# Fitting a minibinder to a Streptomyces primase/polymerase domain

An exposed strand poses a double chemical problem: its backbone needs hydrogen-bond partners, while the greasy and charged side chains around it need compatible neighbors. Such a site, on the N-terminal domain of a Streptomyces bifunctional DNA primase/polymerase, was the target for a 73-residue minibinder.

Target sequence: MTGTAEEAGAVEWLASAADDPQACRAEWESSPPGVVLLPAGRMWDVLMVGGLLGYPTLDALTGRPERPGPVLADFGDARIGFFVPPGTAARWADTGVRCAGRGTWIVAPCPGRASGGARWLVPPDGSGTLNDPVALELAMQDAAARVEGRARGDG

Starting binder: SDEEIYEILFRIVNEGFFFVNKDEVKKFVKENPEKAKKAIKILEKLQKEFGPENIFISIALKILKTILKEVQQ

Here is the predicted structure of the unmutated complex.
């Protein structure tokens, strides 16, 4: 139940962001390299945290009581994408944090798989859980403080 | 010109795979459908050389083919 059933629910949920969910699933199954283009902005936005801050942010987030939503790693872990409620990109537009909303495609592997350097650090759970932007903002602040403390704490 | 095609392909690669500015690519393809078709032919030649698992080539092809189809409807 927990393995294959949860993966099937995650695949169904993620594919529902596509204009044609059945075509999306077929593309994951049969088209190298096993990634699809999913439009942000309708069901979720994606907050991007780059480089050195991405994994510390995830660590801080998972140390909180809130259940994390989907988190996607790209291209040698240079960029970490946190799936957040739709509309977050607009609300965060003046913050300097990059967030993908309408007009952007996300390149996504099938949940439970990795492809070409893209992989799920936290896969979708199939029920629509998303990262809470307030919790994520706090996790990013905590991560930034930790990274700065290490850089200065060489002494 | 072909420089515009290379610039868009470079932008896709330089920004990573997560975030593709669909609206900007669509604007280019709307204004330059023959250049988009030429870019697809170039990428298909590169895919023969480097294989279907090359994610940069495969994603660029997927983006251009999808957008060209949308523009021509």
């Amino acid at each position: 139940m927990t393995g294959t059933a949860e993966e099937a629910g995650a695949v169904e949920w993620l594919a529902s962001a596509a204009d044609d969910p059945q075509a999306c699933r077929a593309e994951w199954e049969s088209s190298p390299p096993g990634v699809v283009l999913l439009p942000a902005g309708r069901m979720w936005d994606v907050l991007m945290v780059g480089g050195l801050l991405g994994y510390p942010t995830l660590d801080a987030l998972t140390g909180r009581p809130e259940r994390p939503g989907p988190v996607l790693a790209d291209f040698g872990d240079a960029r970490i994408g946190f799936f957040v409620p739709p509309g977050t990109a607009a609300r965060w537009a003046d913050t300097g944090v990059r967030c993908a909303g309408r007009g952007t495609w996300i390149v996504a592997p099938c949940p439970g798989r990795a492809s070409g350097g893209a992989r799920w650090l936290v896969p979708p759970d199939g029920s629509g859980t998303l990262n809470d932007p307030v919790a994520l903002e706090l996790a990013m602040q905590d991560a930034a403080a930790r990274v700065e403390g290490r850089a200065r704490g060489d002494g | 010109s072909d420089e515009e095609i290379y610039e868009i392909l470079f932008r896709i690669v330089n920004e990573g795979f997560f975030f593709v500015n669909k609206d900007e690519v669509k604007k280019f393809v709307k204004e330059n459908p023959e250049k988009a078709k030429k870019a697809i032919k170039i990428l298909e030649k590169l895919q023969k050389e480097f294989g279907p698992e090359n994610i940069f080539i495969s994603i660029a092809l997927k983006i251009l083919k999808t957008i060209l189809k949308e523009v021509q409807q």

At the start, binder F18, V20 and K22 formed backbone hydrogen bonds with target V107, W105 and G103, respectively, while the binder's fourth helix lay across target P33, V35, L37 and W105. Every structure and outcome here is a model's prediction, untested by experiment.

Below, residues belong to the binder unless labeled as the target's. Each trial was built on the running best and compared with it.

## Trial 1: F18L+K22R

The sequence containing F18L+K22R was predicted to bind more tightly and became the running best. In the loop before the binder's strand, leucine kept phenylalanine's packing on target L72, A73 and D74 but let go of target R79. R22 made the same contacts as lysine, while neighboring D23 gained packing and a backbone hydrogen bond with target G103. That extra anchor may have helped, though neither swap was tested alone.

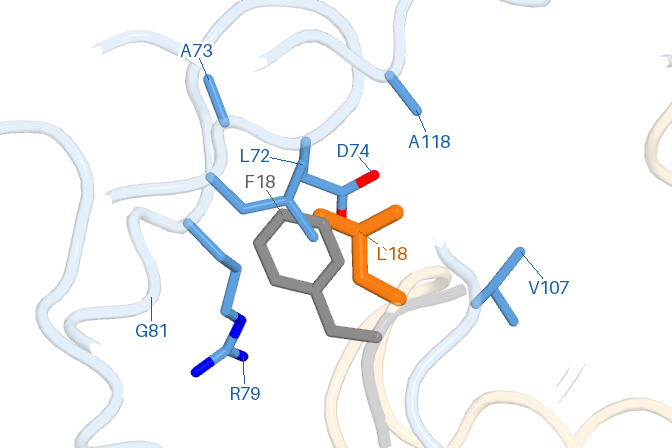
F18L near target L72, A73, D74 and R79, with the old side chain gray, the new one orange and target residues blue. Throughout, dashed lines are the polar contacts of just the one model drawn; only those that persist from model to model count as bonds in the text.

## Trial 2: F17P+L18V+R22K+I55Y

The computed verdict on F17P+L18V+R22K+I55Y was essentially unchanged binding, so the running best stood. Proline, which has no backbone NH, lost position 17's hydrogen bond to target D74. Y55 left target P33 and V35 for target S115 and A118, while E15 and F19 gained contacts with target R79. Losses and gains may have canceled.

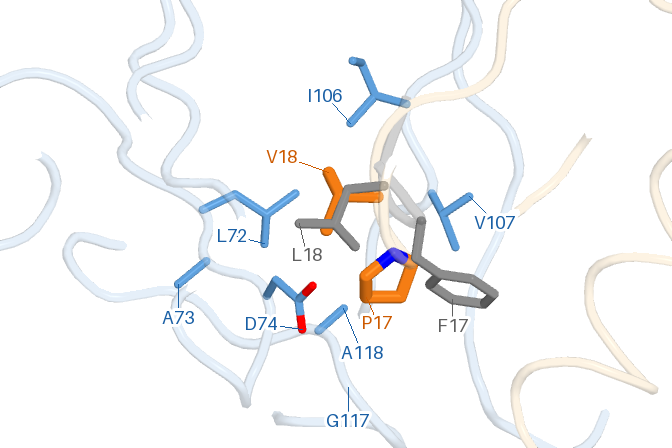
L18V and F17P near target L72, D74, V107 and A118.

## Trial 3: I63V

In this model, I63V appeared to leave the binder better at binding the target, and it was carried forward. Valine, one carbon smaller, packed from the fourth helix onto the same target residues, L37 and W105. It may have fitted more comfortably, but the contacts did not explain the gain: F17 even lost its hydrogen bond to target D74.

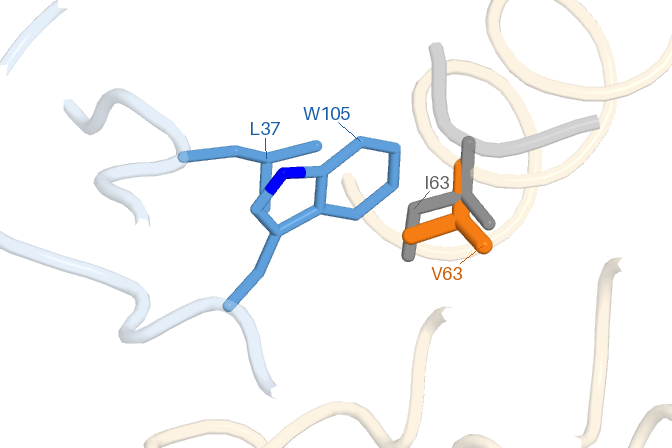
I63V beside target L37 and W105.

## Trial 4: F17L+V20T+E53Y+S58I

Swapping in F17L+V20T+E53Y+S58I was predicted to make a much weaker binder, and the set was discarded. T20 preserved the strand's backbone pairing but put a polar hydroxyl near the ring of target W105. D23 also lost its hold on target G103. Either change could have outweighed the new contacts, which included L17 with target V107 and Y53 with target P32.

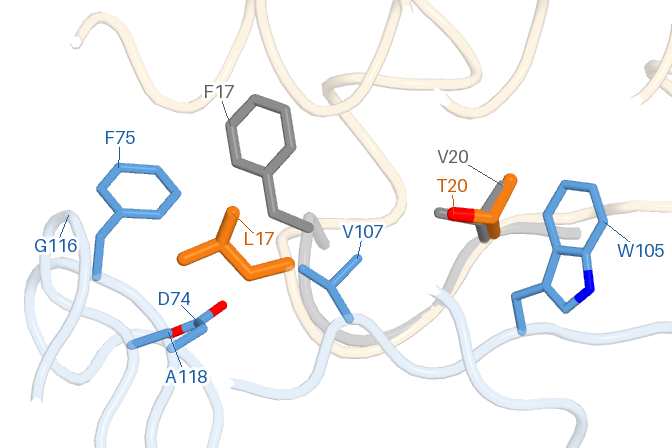
F17L and V20T near target D74, F75, W105 and V107.

## Trial 5: E34D

The sequence containing E34D bound about as tightly in the model and was not kept. Neither acid, in the third helix, made steady contact with the target, so shortening the side chain presumably mattered little.

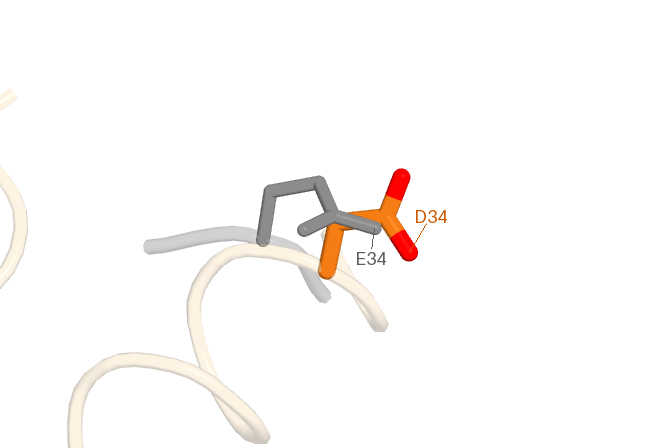
E34D, with no target residue close enough to be drawn.

## Trial 6: E15P

The predicted verdict on E15P was no real change in binding, and glutamate stayed. In its loop, E15 had formed a salt bridge with target R98 and a hydrogen bond with target R79, whereas proline only grazed them. Exposed ion pairs often contribute little because water competes for both partners.

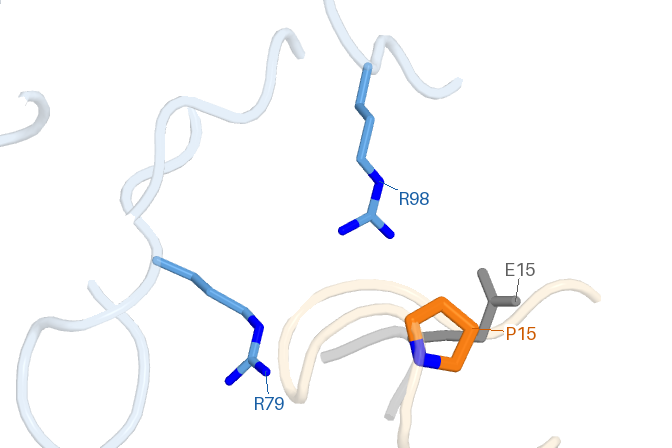
E15P near target R79 and R98.

## Trial 7: N14Q+F17V+E53V+K62R

In this model, N14Q+F17V+E53V+K62R left the binder worse at binding and was rejected. R62 preserved the salt bridge to target E27 and the packing on target L37. V17 still touched target F75 and regained a hydrogen bond to target D74, while positions 14 and 53 stayed peripheral. These contacts offered no clear cause for the loss.

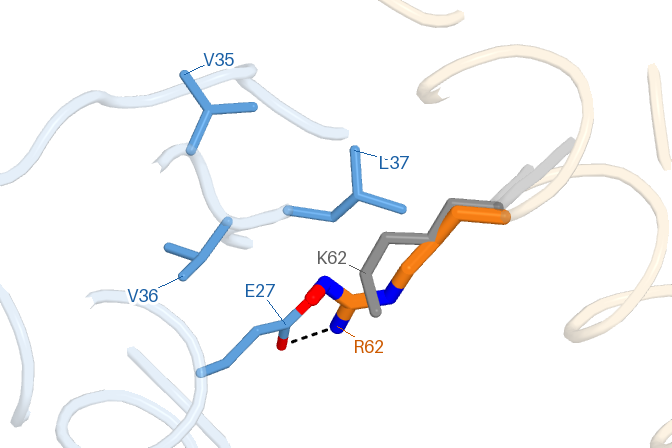
K62R near target E27, V35 and L37.

## Trial 8: I55V

Swapping in I55V gave an about equally good predicted binder, so isoleucine remained. Early in the fourth helix, valine still packed on target P33 and F75 and traded target V35 for target G116. This edge of the site seemed tolerant of a smaller hydrophobic group.

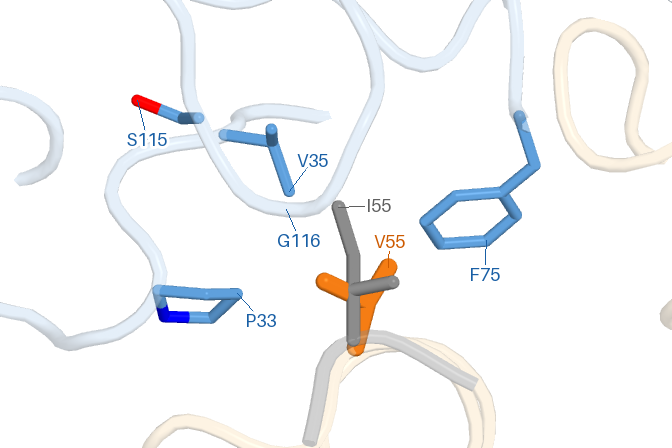
I55V among target P33, V35, F75 and G116.

## Trial 9: N21H

The sequence containing N21H was computed to bind with much the same tightness and was set aside. Like asparagine, histidine at this strand position only brushed the target near G103. F19 gained packing on target C99 while L18 lost target A73, apparently an even exchange.

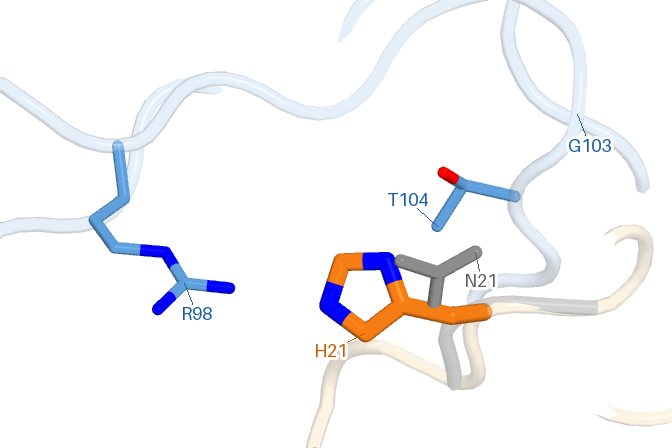
N21H near target R98, G103 and T104.

## Trial 10: E15P+L18T+F19I+T66I

The modeled verdict on E15P+L18T+F19I+T66I was roughly unchanged binding, and none was adopted. T18 lost packing on target L72 and A73, and I19 lost target V46 and I106. The backbone bond to target V107 survived, however, and I66 put a greasier side chain on target W105, which may have compensated.

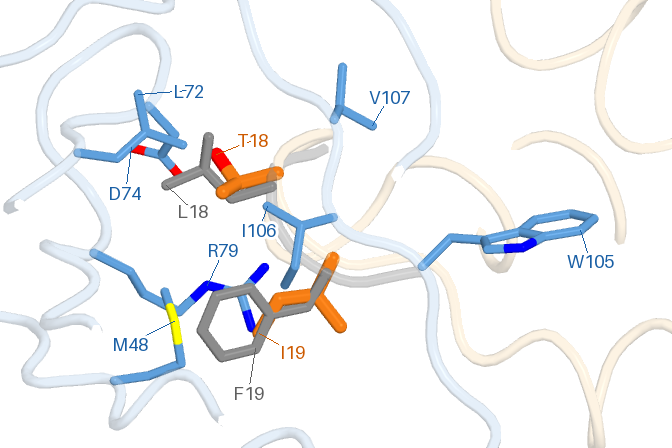
L18T and F19I near target M48, L72, D74 and I106.

## Trial 11: N21M

In this model, N21M left the binder no better or worse at binding, and asparagine stayed. Methionine merely skimmed target R98 and G103, while L18 exchanged target A73 for target M48. Like histidine, the longer side chain apparently found no pocket to fill.

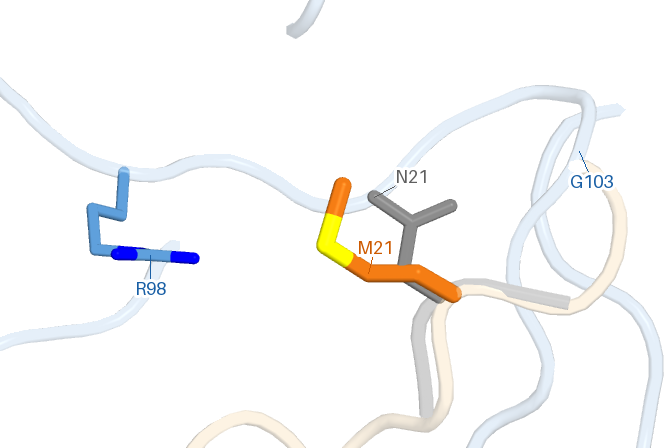
N21M near target R98 and G103.

## Trial 12: F17I+F19Y

Swapping in F17I+F19Y was expected to give an equally good binder, so the running best held. I17 kept the contact with target F75. Y19 stayed on target M48 and A100 but traded target V46 and I106 for target T104, suggesting that position 19 could accommodate a polar tip.

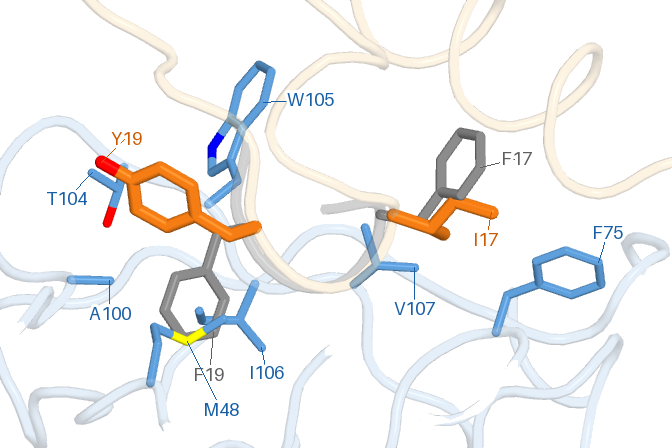
F19Y and F17I near target M48, F75, A100 and T104.

## Trial 13: E53R

The sequence containing E53R had about the same predicted affinity and was not retained. Both loop residues barely reached target P32 and P33. With no charged partner in contact, reversing the charge apparently made little difference.

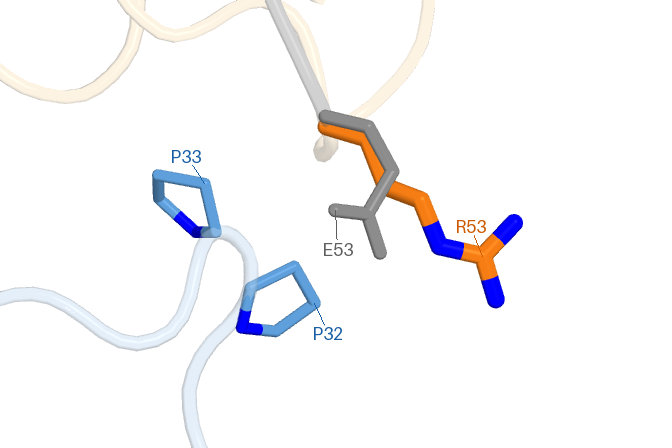
E53R near target P32 and P33.

## Trial 14: L18F+F19M+R22K+V63I

The computed verdict on L18F+F19M+R22K+V63I was reduced binding, and the set was dropped. It restored the starting residues at 18, 22 and 63, undoing the earlier accepted swaps, which plausibly accounted for the decline. M19 also gave up phenylalanine's packing on target V46 and I106.

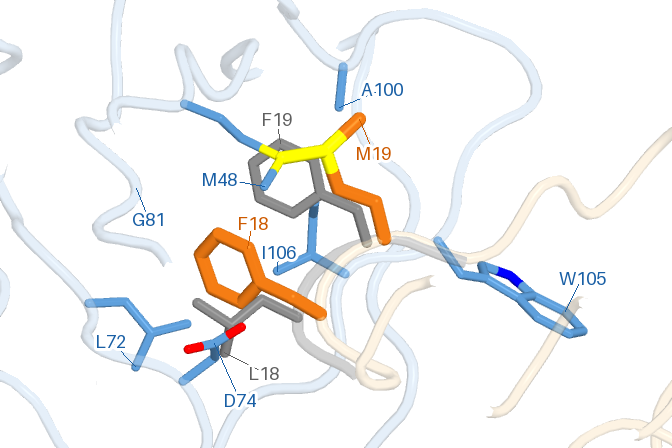
L18F and F19M near target M48, L72, D74 and A100.

## Trial 15: E15T

In this model, E15T appeared to make binding neither better nor worse, and it was passed over. Threonine lost glutamate's links to target R79 and R98 and made no lasting contact of its own. As with proline, those links seemed dispensable.

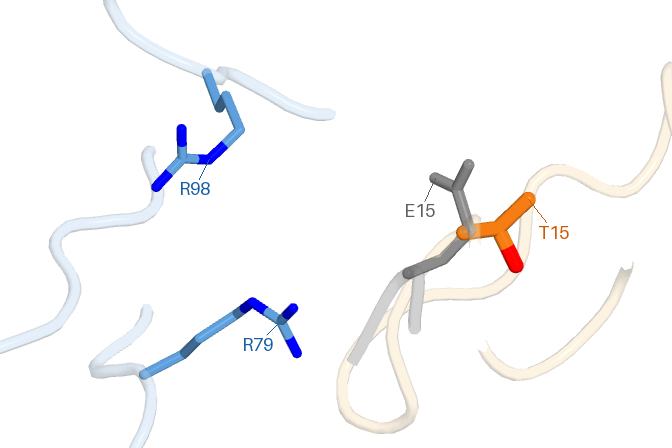
E15T near target R79 and R98.

## Trial 16: P52R+E53D

Swapping in P52R+E53D left an about equally strong predicted binder, and neither was kept. R52 rested on target P32 as proline had, and D53 remained barely in touch. This loop seemed to skirt the site with few chemical demands.

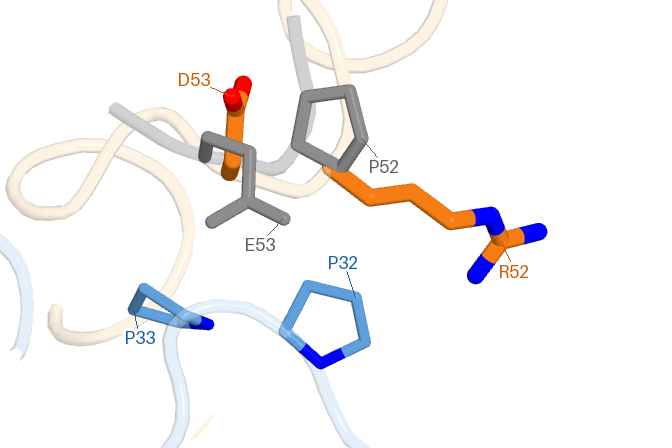
P52R and E53D near target P32 and P33.

## Trial 17: E15P+L18M+F19E+F56P

The sequence containing E15P+L18M+F19E+F56P was predicted to bind more tightly and became the running best. Flexible M18 kept leucine's contacts and extended to target M48, I80 and G81. E19 gave up packing on target V46, A100 and I106 but stayed on target M48 and formed salt bridges with target R79 and R98.

P15 surrendered its position's bridge to target R98, so the acid effectively moved from the loop onto the paired strand, where it may have been better placed. Position 56 had no steady contact before or after. Fuller packing and charge pairing were plausible causes, but no individual swap could be credited.

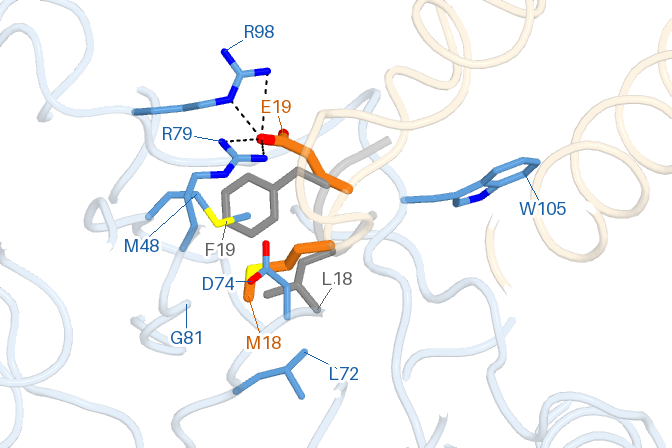
L18M and F19E near target M48, L72, R79 and R98.

## Trial 18: E4K+M18T+E19M+I55A

The predicted verdict on E4K+M18T+E19M+I55A was reduced binding, so the running best stood. T18 packed only on target D74, and neutral M19 exchanged the salt bridges for packing that included target A100 and I106. A55 still touched target P33, and K4 lay away from the interface. Threonine at 18 had been tolerated in trial 10, but here it replaced a more extensively packed residue, and the acid went too.

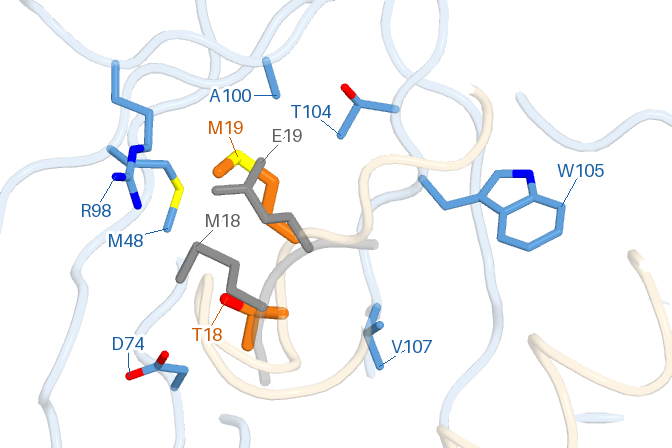
M18T and E19M near target M48, D74, R98 and A100.

## Trial 19: F17V+M18K+R22Q+E53S

In this model, F17V+M18K+R22Q+E53S left the binder far worse at binding and was rejected. K18 gained a salt bridge with target D74 but lost packing on target M48, I80 and G81, perhaps a poor trade beside a greasy patch. V17 lost target F75, and S53 only grazed target P32. Although Q22 kept its backbone bond, D23 came away from target G103, as in trial 4.

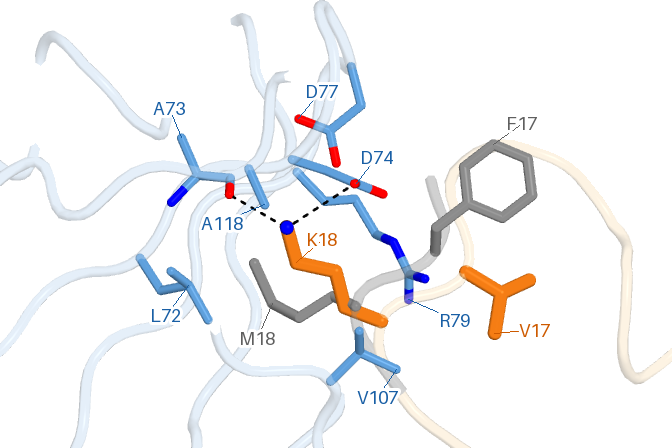
M18K and F17V near target L72, A73, D74 and V107.

## What this target wants

The best design came from trial 17 and carried E15P, F18M, F19E, K22R, F56P and I63V. It was predicted to bind far better than the start, with a confidently modeled interface.

Final binder: SDEEIYEILFRIVNPGFMEVNRDEVKKFVKENPEKAKKAIKILEKLQKEFGPENIPISIALKVLKTILKEVQQ

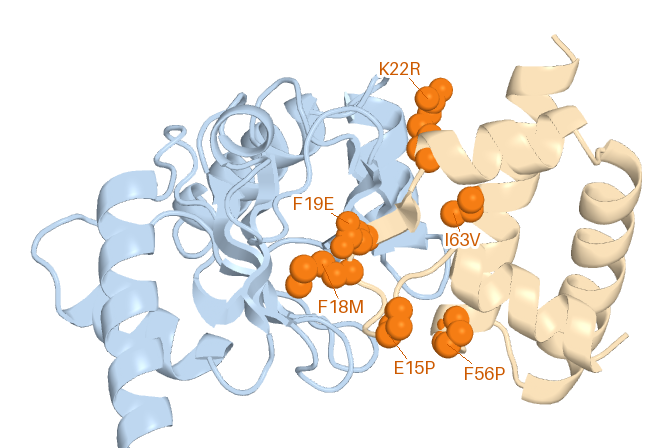
The final complex, with the target pale blue, the binder pale orange and side chains that differ from the start as orange spheres.

The predictions favor backbone pairing from positions 18, 20, 22 and 23 to target V107, W105 and G103. Along that stretch, they favor a flexible hydrophobic residue at 18, an acid at 19 between target R79 and R98, valine at 20 and arginine at 22, although these preferences came from combined swaps.

On the fourth helix, the favored design had aliphatic side chains at 55, 59, 63 and 67 covering target P33, V35, L37 and W105, with K62 paired to target E27. Valine over isoleucine at 63 was the only predicted gain isolated to a single swap. Positions 15, 21, 34, 52 and 53 appeared permissive.

The predictions argue against combinations that put a charge at 18, add polarity at 20 or pull D23 off target G103, a contact lost in both of the largest setbacks.